Scientist: This site on the ribonuclease VapC from Halorubraceae mixes greasy side chains with acidic ones, across helices, loops and a bit of strand. How does a small helical binder cover the nonpolar parts without leaving polar groups stripped of water and unpaired?

The target sequence is: MKVLDATFLIDYGNEVDAAAKYLLDHSDEQFCIPAPVYTEYLLGTVHSNASTDIDAARAELSWADVIETDESTAVRAAELGDEIGPEGPELTAIDGLVAAVADELNATLVSRDNDLTHAAAREVLAVDDYRA

The starting 64-residue minibinder is: NITPKERKEKLETAKEYFEIAEMFKRLAKEPVDDPELQERRRIIGGHFSPMFTRIANRLVREAQ

Structure prediction before any mutation:
């Protein structure tokens, strides 16, 4: 099971080879998208186009499951930030929620983000840097 | 302007990506006993086969 972040979806939409090859190599696994990441994806489509087809944007990611977030996800994001510690990266709210979804699902987080791929974060989280 | 080595590598990668696109088409049509797996393969093949075809065509164009 793989949890995808915003950096992966940007590279997927741009048809970057590394993202496409990651999908190939793991095509028998479940791919999950946290709802905050899905929001950023949809808003990115809205902001980039003179005329937006939201249904088409949603259909483009129909191969993945969107995962809801709630209060327990928010608390878990803070706990993970604490576990990473003061010597590690300071996660943004969205990075914290992505990490919490991956942790709760016992899934691997898929990202090229410098904070999520930082050594201190990788001691707490299972992270695949698909560009490494 | 690319080197002869870069052109060769792009064309070899494009060939691999065309083969991957065909693999996803075949898997989407291959019968399996699990209806949920069959539906996932249909959805995945419908998105990933065209994606690899588009990337392969881009690589061929860049190798000109």
């Amino acid at each position: 099971m793989k949890v995808l972040d915003a950096t992966f979806l940007i590279d997927y939409g741009n048809e970057v080879d590394a993202a496409a090859k990651y999908l190939l190599d793991h095509s028998d696994e479940q791919f999950c998208i946290p709802a905050p990441v899905y929001t950023e994806y949809l808003l990115g489509t809205v902001h980039s186009n003179a005329s937006t087809d939201i249904d088409a944007a949603r259909a483009e990611l129909s191969w993945a499951d969107v995962i809801e977030t709630d209060e327990s996800t928010a608390v878990r994001a803070a706990e993970l930030g604490d576990e990473i510690g003061p010597e590690g990266p300071e996660l943004t709210a969205i990075d914290g929620l992505v990490a919490a979804v991956a942790d709760e699902l016992n899934a691997t987080l898929v990202s090229r983000d410098n904070d999520l791929t930082h050594a201190a974060a990788r001691e707490v989280l299972a992270v695949d840097d698909y560009r490494a | 302007n690319i080197t002869p080595k870069e052109r060769k590598e792009k064309l070899e990668t494009a060939k691999e990506y065309f083969e991957i696109a065909e693999m996803f088409k075949r898997l989407a049509k291959e019968p399996v006993d699990d209806p949920e797996l069959q539906e996932r393969r249909r959805i995945i093949g419908g998105h990933f086969s065209p994606m690899f075809t588009r990337i392969a065509n881009r690589l061929v164009r860049e190798a000109q």

Colleague: It starts with contacts from both its helices, and each step is compared with the baseline, the best design so far. All structures and binding effects here are computed, and only experiments could confirm them.

Scientist: What does Phe48Met do in the binder's second helix?

Colleague: It gives a far poorer predicted binder. Phe48 rests against the target's Leu23 and Trp63, and with methionine the complex can't be modelled with confidence. A flexible chain probably can't replace the broad, rigid face of a ring. Phe48 stays.

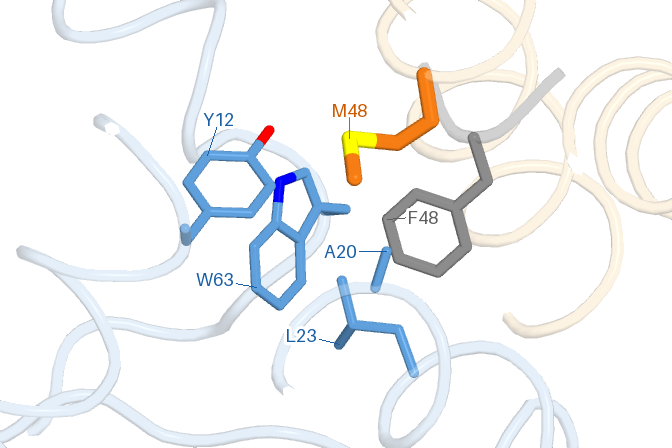
Phe48Met near the target's Tyr12, Ala20, Leu23 and Trp63, with the old side chain gray, the new one orange and target residues blue. These views use one predicted model apiece and draw its polar contacts as dashes; the description keeps to bonds found in a majority of the models.

Scientist: And Arg58Leu, toward the end of that helix?

Colleague: That is predicted to be very harmful. Arg58 hydrogen-bonds to the backbone of the target's Glu15 and forms a salt bridge with its Asp17. Leucine can do neither, which may be why no reliable binding arrangement emerges. The arginine is kept.

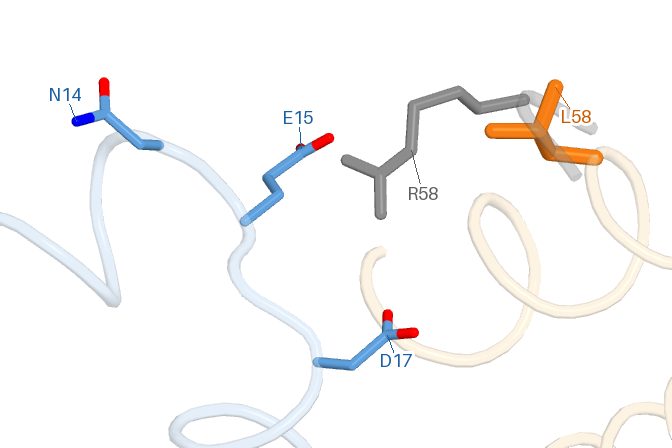
Arg58Leu with the target's Asn14, Glu15 and Asp17.

Scientist: How does Phe24Trp fare in the first helix?

Colleague: The variant is a much poorer predicted binder, so it is dropped. Phe24 lies against the target's Leu24 and Ser27, whereas tryptophan keeps only Ser27. The binder's Ile44 gains contact with the target's Trp63, but the larger ring seems a bad match for the leucine.

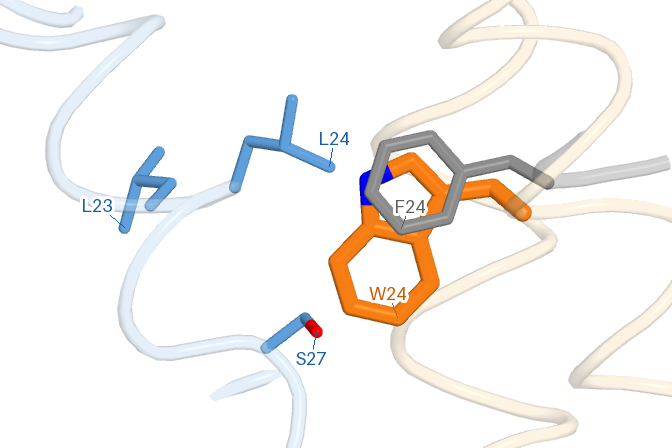
Phe24Trp beside the target's Leu23, Leu24 and Ser27.

Scientist: What about Ile55Ala, in the second helix?

Colleague: It is predicted to be strongly harmful. Ile55 leans on the target's Glu15, while alanine makes no lasting contact and the binder repositions. The binder's Ile20, Met23 and Leu27 find new contacts, but its Tyr17 loses the target's Lys21, its Phe24 loses Ser27, and its Arg40 loses a hydrogen bond to the Glu29 backbone. I infer that isoleucine's bulk helps seat the whole binder, and it stays.

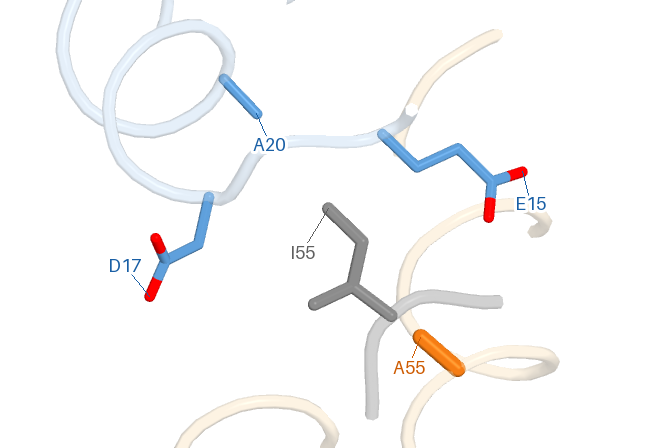
Ile55Ala with the target's Glu15, Asp17 and Ala20.

Scientist: Suppose the first helix takes Phe24Met.

Colleague: Then we have a far poorer predicted binder. Methionine only grazes the target's Leu24 and gives up Ser27. Since both a larger ring and a flexible chain lose ground, the position appears to need phenylalanine's particular shape, which the baseline retains.

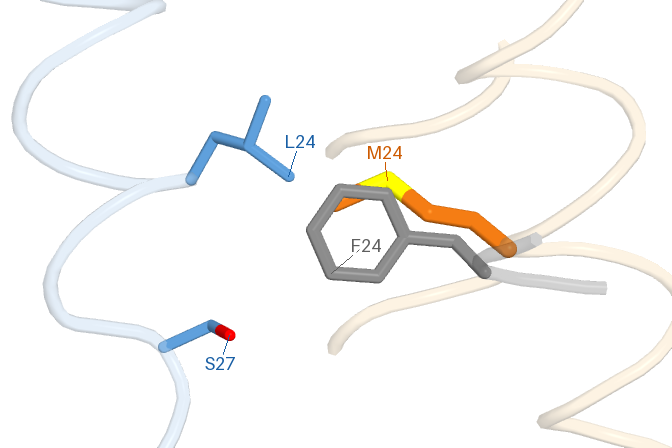
Phe24Met beside the target's Leu24 and Ser27.

Scientist: What happens with Arg40Leu, early in the second helix?

Colleague: The substitution is predicted to be very harmful. Arg40 donates a hydrogen bond to the backbone of the target's Glu29, in a loop. With leucine, which is shorter and has no side-chain donor, the binder's placement becomes uncertain. Losing that polar link is a plausible cause, and Arg40 remains.

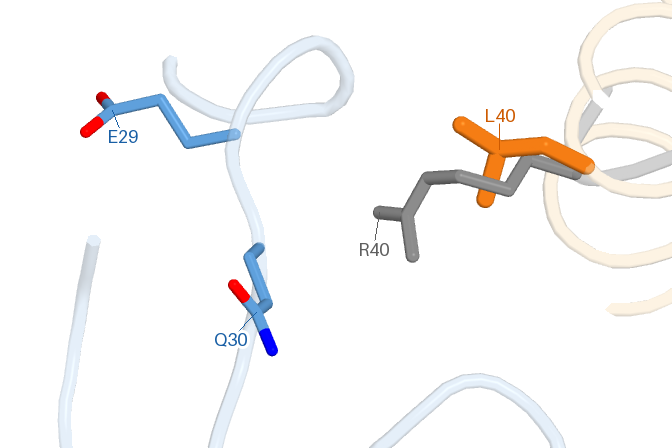
Arg40Leu near the target's Glu29 and Gln30, with the variant laid onto the earlier design's pose.

Scientist: How about Phe48Trp in the same helix?

Colleague: This makes a better predicted binder. Tryptophan keeps the ring's contacts with the target's Leu23 and Trp63 and extends to Ser27 and Phe31, although the binder's Phe52 loses the target's Leu24. The wider ring probably covers this largely nonpolar patch more fully. The design with Trp48 becomes the baseline.

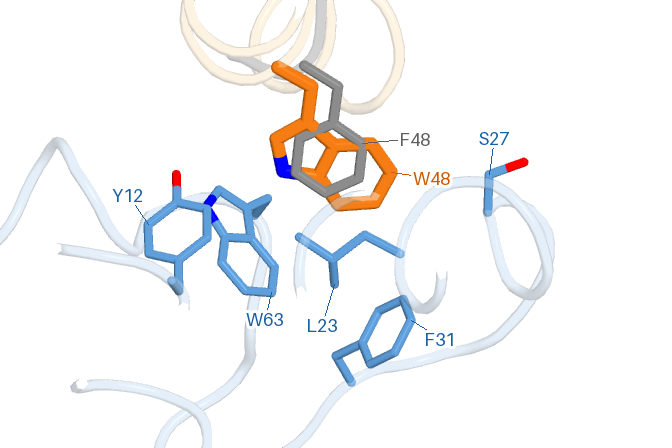
Phe48Trp among the target's Tyr12, Leu23, Ser27, Phe31 and Trp63.

Scientist: And Met51Trp, one helical turn along?

Colleague: It is predicted to be highly harmful, so Met51 stays. In this baseline, methionine touches the target's Tyr12, Glu15 and Ala20. Tryptophan keeps those, reaches Leu23 and hydrogen-bonds to the Tyr12 backbone, while the binder's His47 loses the target's Glu60. The contacts don't readily explain so large a setback, though the bulky ring may strain the fit.

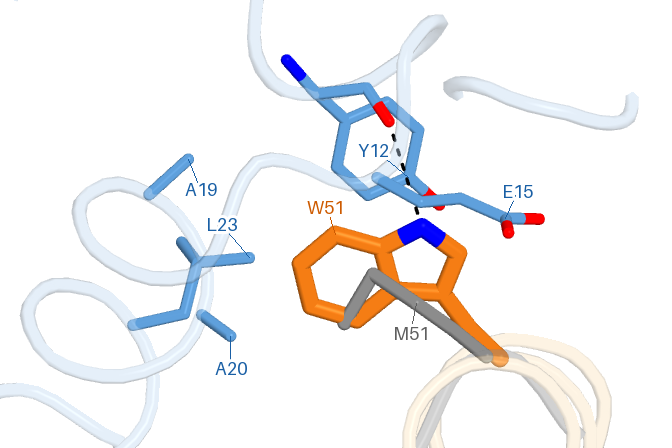
Met51Trp with the target's Tyr12, Glu15, Ala19, Ala20 and Leu23.

Scientist: What does the binder make of Arg40Tyr?

Colleague: That is predicted to be harmless, with no real gain. Arg40 now hydrogen-bonds to the backbone of the target's Ser27 as well as Glu29, and tyrosine keeps the Ser27 bond. The binder's Ile44 also gains the target's Trp63, and its Phe52 regains Leu24. A positive charge therefore seems dispensable if a donor still reaches the loop. The baseline keeps arginine.

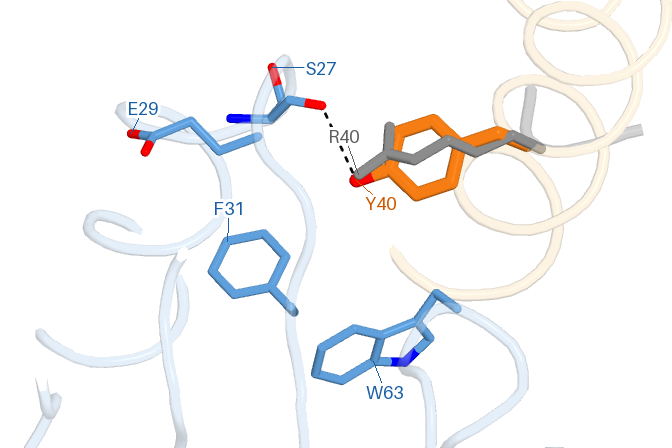
Arg40Tyr near the target's Ser27, Glu29, Phe31 and Trp63.

Scientist: And Arg40Phe at the same position?

Colleague: Phenylalanine yields a poorer predicted binder and isn't adopted. Arginine's backbone hydrogen bonds give way to faint contact with the target's Ser27 and Trp63. Phenylalanine is tyrosine without the hydroxyl, so this comparison, together with the leucine result, points to hydrogen bonding as what matters here.

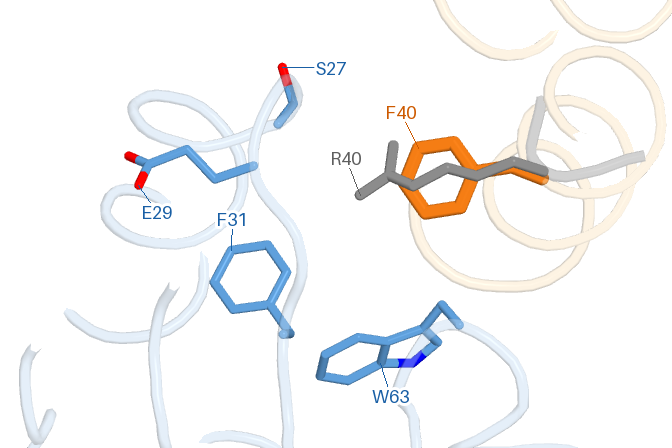
Arg40Phe near the target's Ser27, Glu29, Phe31 and Trp63.

Scientist: What about Pro31Lys, in the loop between the binder's helices?

Colleague: Predicted binding is essentially unchanged. Neither proline nor lysine stays in contact with the target, so the added charge presumably has no partner despite the acidic surface. Pro31 carries on.

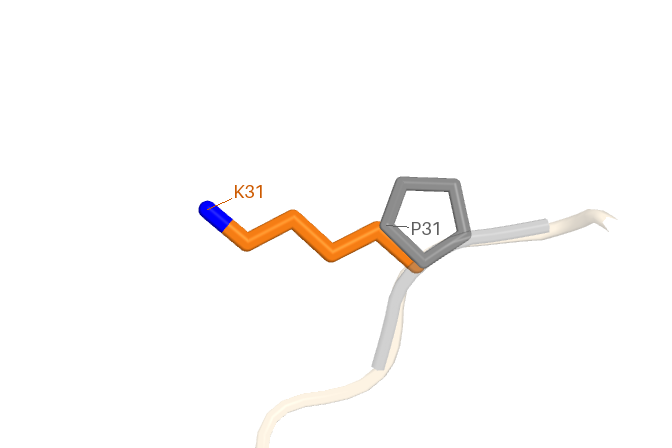
Pro31Lys, with no target residue close enough to be drawn.

Scientist: Back in the second helix, what does Met51Ile do?

Colleague: It is predicted to be harmless, though no improvement. Isoleucine keeps the target's Glu15 but lets go of Tyr12 and Ala20, and the binder settles differently. Its Met23, Phe24 and Leu27 pick up the target's Leu24, Ala20 and Ser27, respectively. Meanwhile its Ile20 leaves Leu24, and its Phe24 and Arg40 both lose Ser27. These exchanges may roughly cancel, and Met51 is retained.

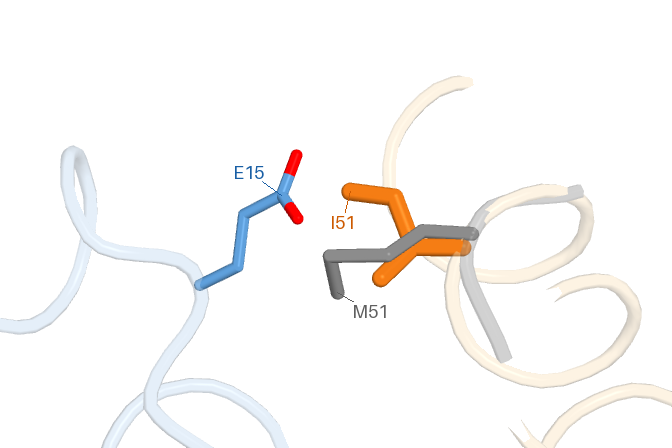
Met51Ile beside the target's Glu15, with the old binder laid onto the new pose.

Scientist: And Ile55Val, a turn further on?

Colleague: The result is a much poorer predicted binder. Valine is just one carbon smaller, yet the steady contact with the target's Glu15 fades to a light brush with Glu15 and Asp17. As with alanine, reach seems to be the problem: even a charged residue has a nonpolar stem to lean on, if the side chain gets that far. Ile55 stays.

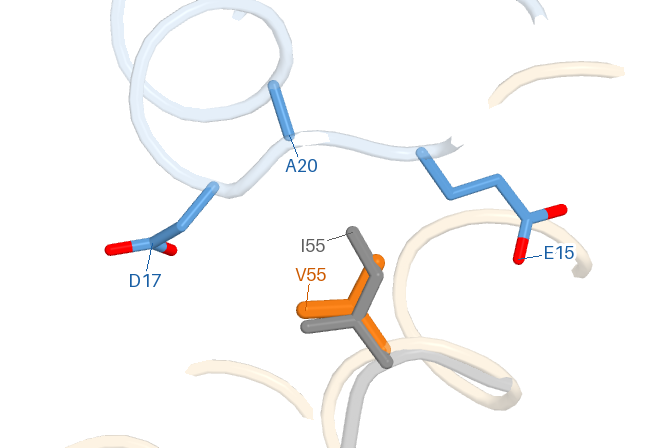
Ile55Val with the target's Glu15, Asp17 and Ala20.

Scientist: How does the binder's Trp48Leu turn out?

Colleague: It is predicted to be severely harmful. Tryptophan spans the target's Leu23, Ser27, Phe31 and Trp63, whereas leucine leaves no trustworthy model of the complex. Taken with methionine, this suggests that being hydrophobic isn't enough and that the patch wants an aromatic face. Trp48 is kept.

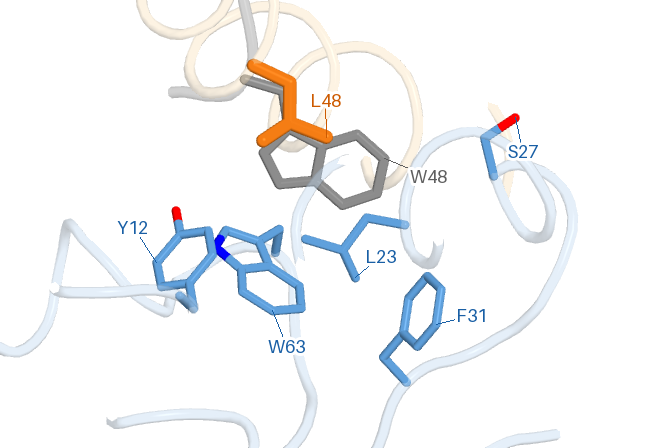
Trp48Leu among the target's Tyr12, Leu23, Ser27, Phe31 and Trp63.

Scientist: What about Ile44Asn, also in the second helix?

Colleague: That is predicted to be helpful, and it joins the baseline. Isoleucine only skims the target's Ser27 and Trp63, while asparagine hydrogen-bonds to the Ser27 backbone. Nearby binder residues regroup around the target's Asp28: Leu37 touches it, Arg41 forms a salt bridge, and Arg40 bonds to its backbone instead of those of Ser27 and Glu29. The binder's Ile43 loses the target's Ser62. A small amide seems to suit this loop better than a loosely fitting hydrocarbon, perhaps partly through that regrouping.

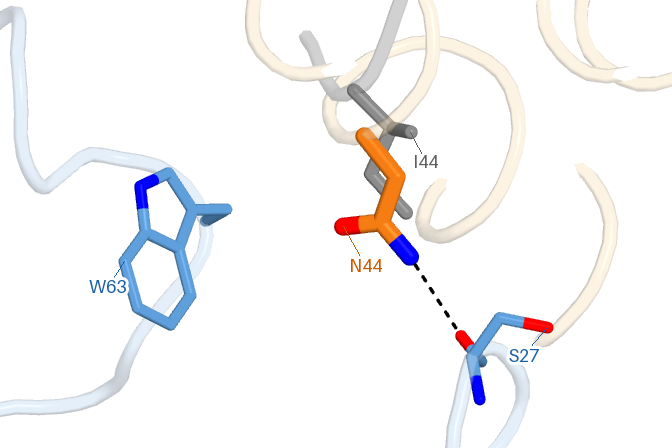
Ile44Asn beside the target's Ser27 and Trp63.

Scientist: And Phe52Trp, further along that helix?

Colleague: It is neither a better nor a poorer predicted binder to any real degree. Phe52 touches the target's Ala20, and tryptophan adds Lys21 and Leu24. The contacts don't explain why that extra coverage brings no benefit. Phe52 stays.

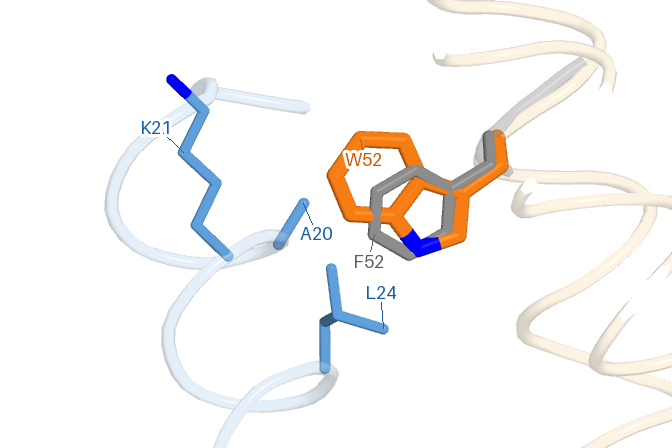
Phe52Trp with the target's Ala20, Lys21 and Leu24.

Scientist: Which design comes out best overall?

Colleague: Phe48Trp+Ile44Asn, a better predicted binder than the start, with a confidently modelled interface.

Its sequence is: NITPKERKEKLETAKEYFEIAEMFKRLAKEPVDDPELQERRRINGGHWSPMFTRIANRLVREAQ

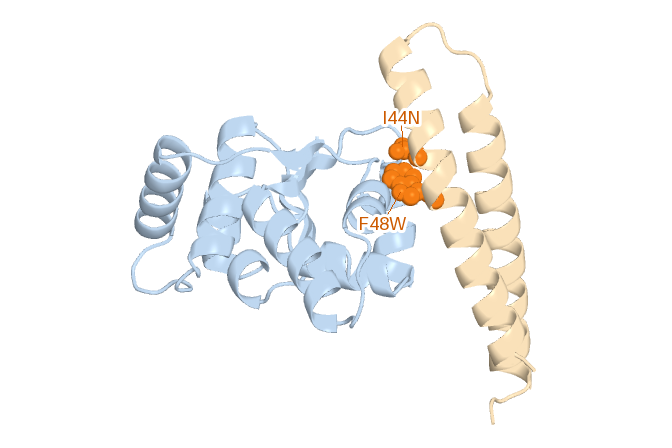
The whole final complex, with the target pale blue, the binder pale orange and the side chains that differ from the start as orange spheres.

Scientist: So what does this target want from a binder?

Colleague: The predictions favor a broad aromatic at binder position 48, with tryptophan the best tried, against the target's Leu23, Phe31 and Trp63. They favor phenylalanine at 24 against the target's Leu24 and Ser27, isoleucine at 55 against its Glu15, and arginine at 58 for the Glu15 backbone and Asp17. The target loop from Ser27 to Glu29 suits hydrogen-bond donors: asparagine at binder position 44, and arginine at 40, where tyrosine also serves alongside Ile44. The binder's Tyr17, Arg41, His47 and Arg54 add polar links, but are untested by substitution.

There is latitude for isoleucine at binder position 51, tryptophan at 52 and lysine at 31. The predictions argue against nonaromatic side chains at 48, smaller ones at 55, purely nonpolar ones at 40 or 58, methionine at 24, and tryptophan at 24 or 51. Matching shape and pairing polar groups appear to count for more than simply adding contacts.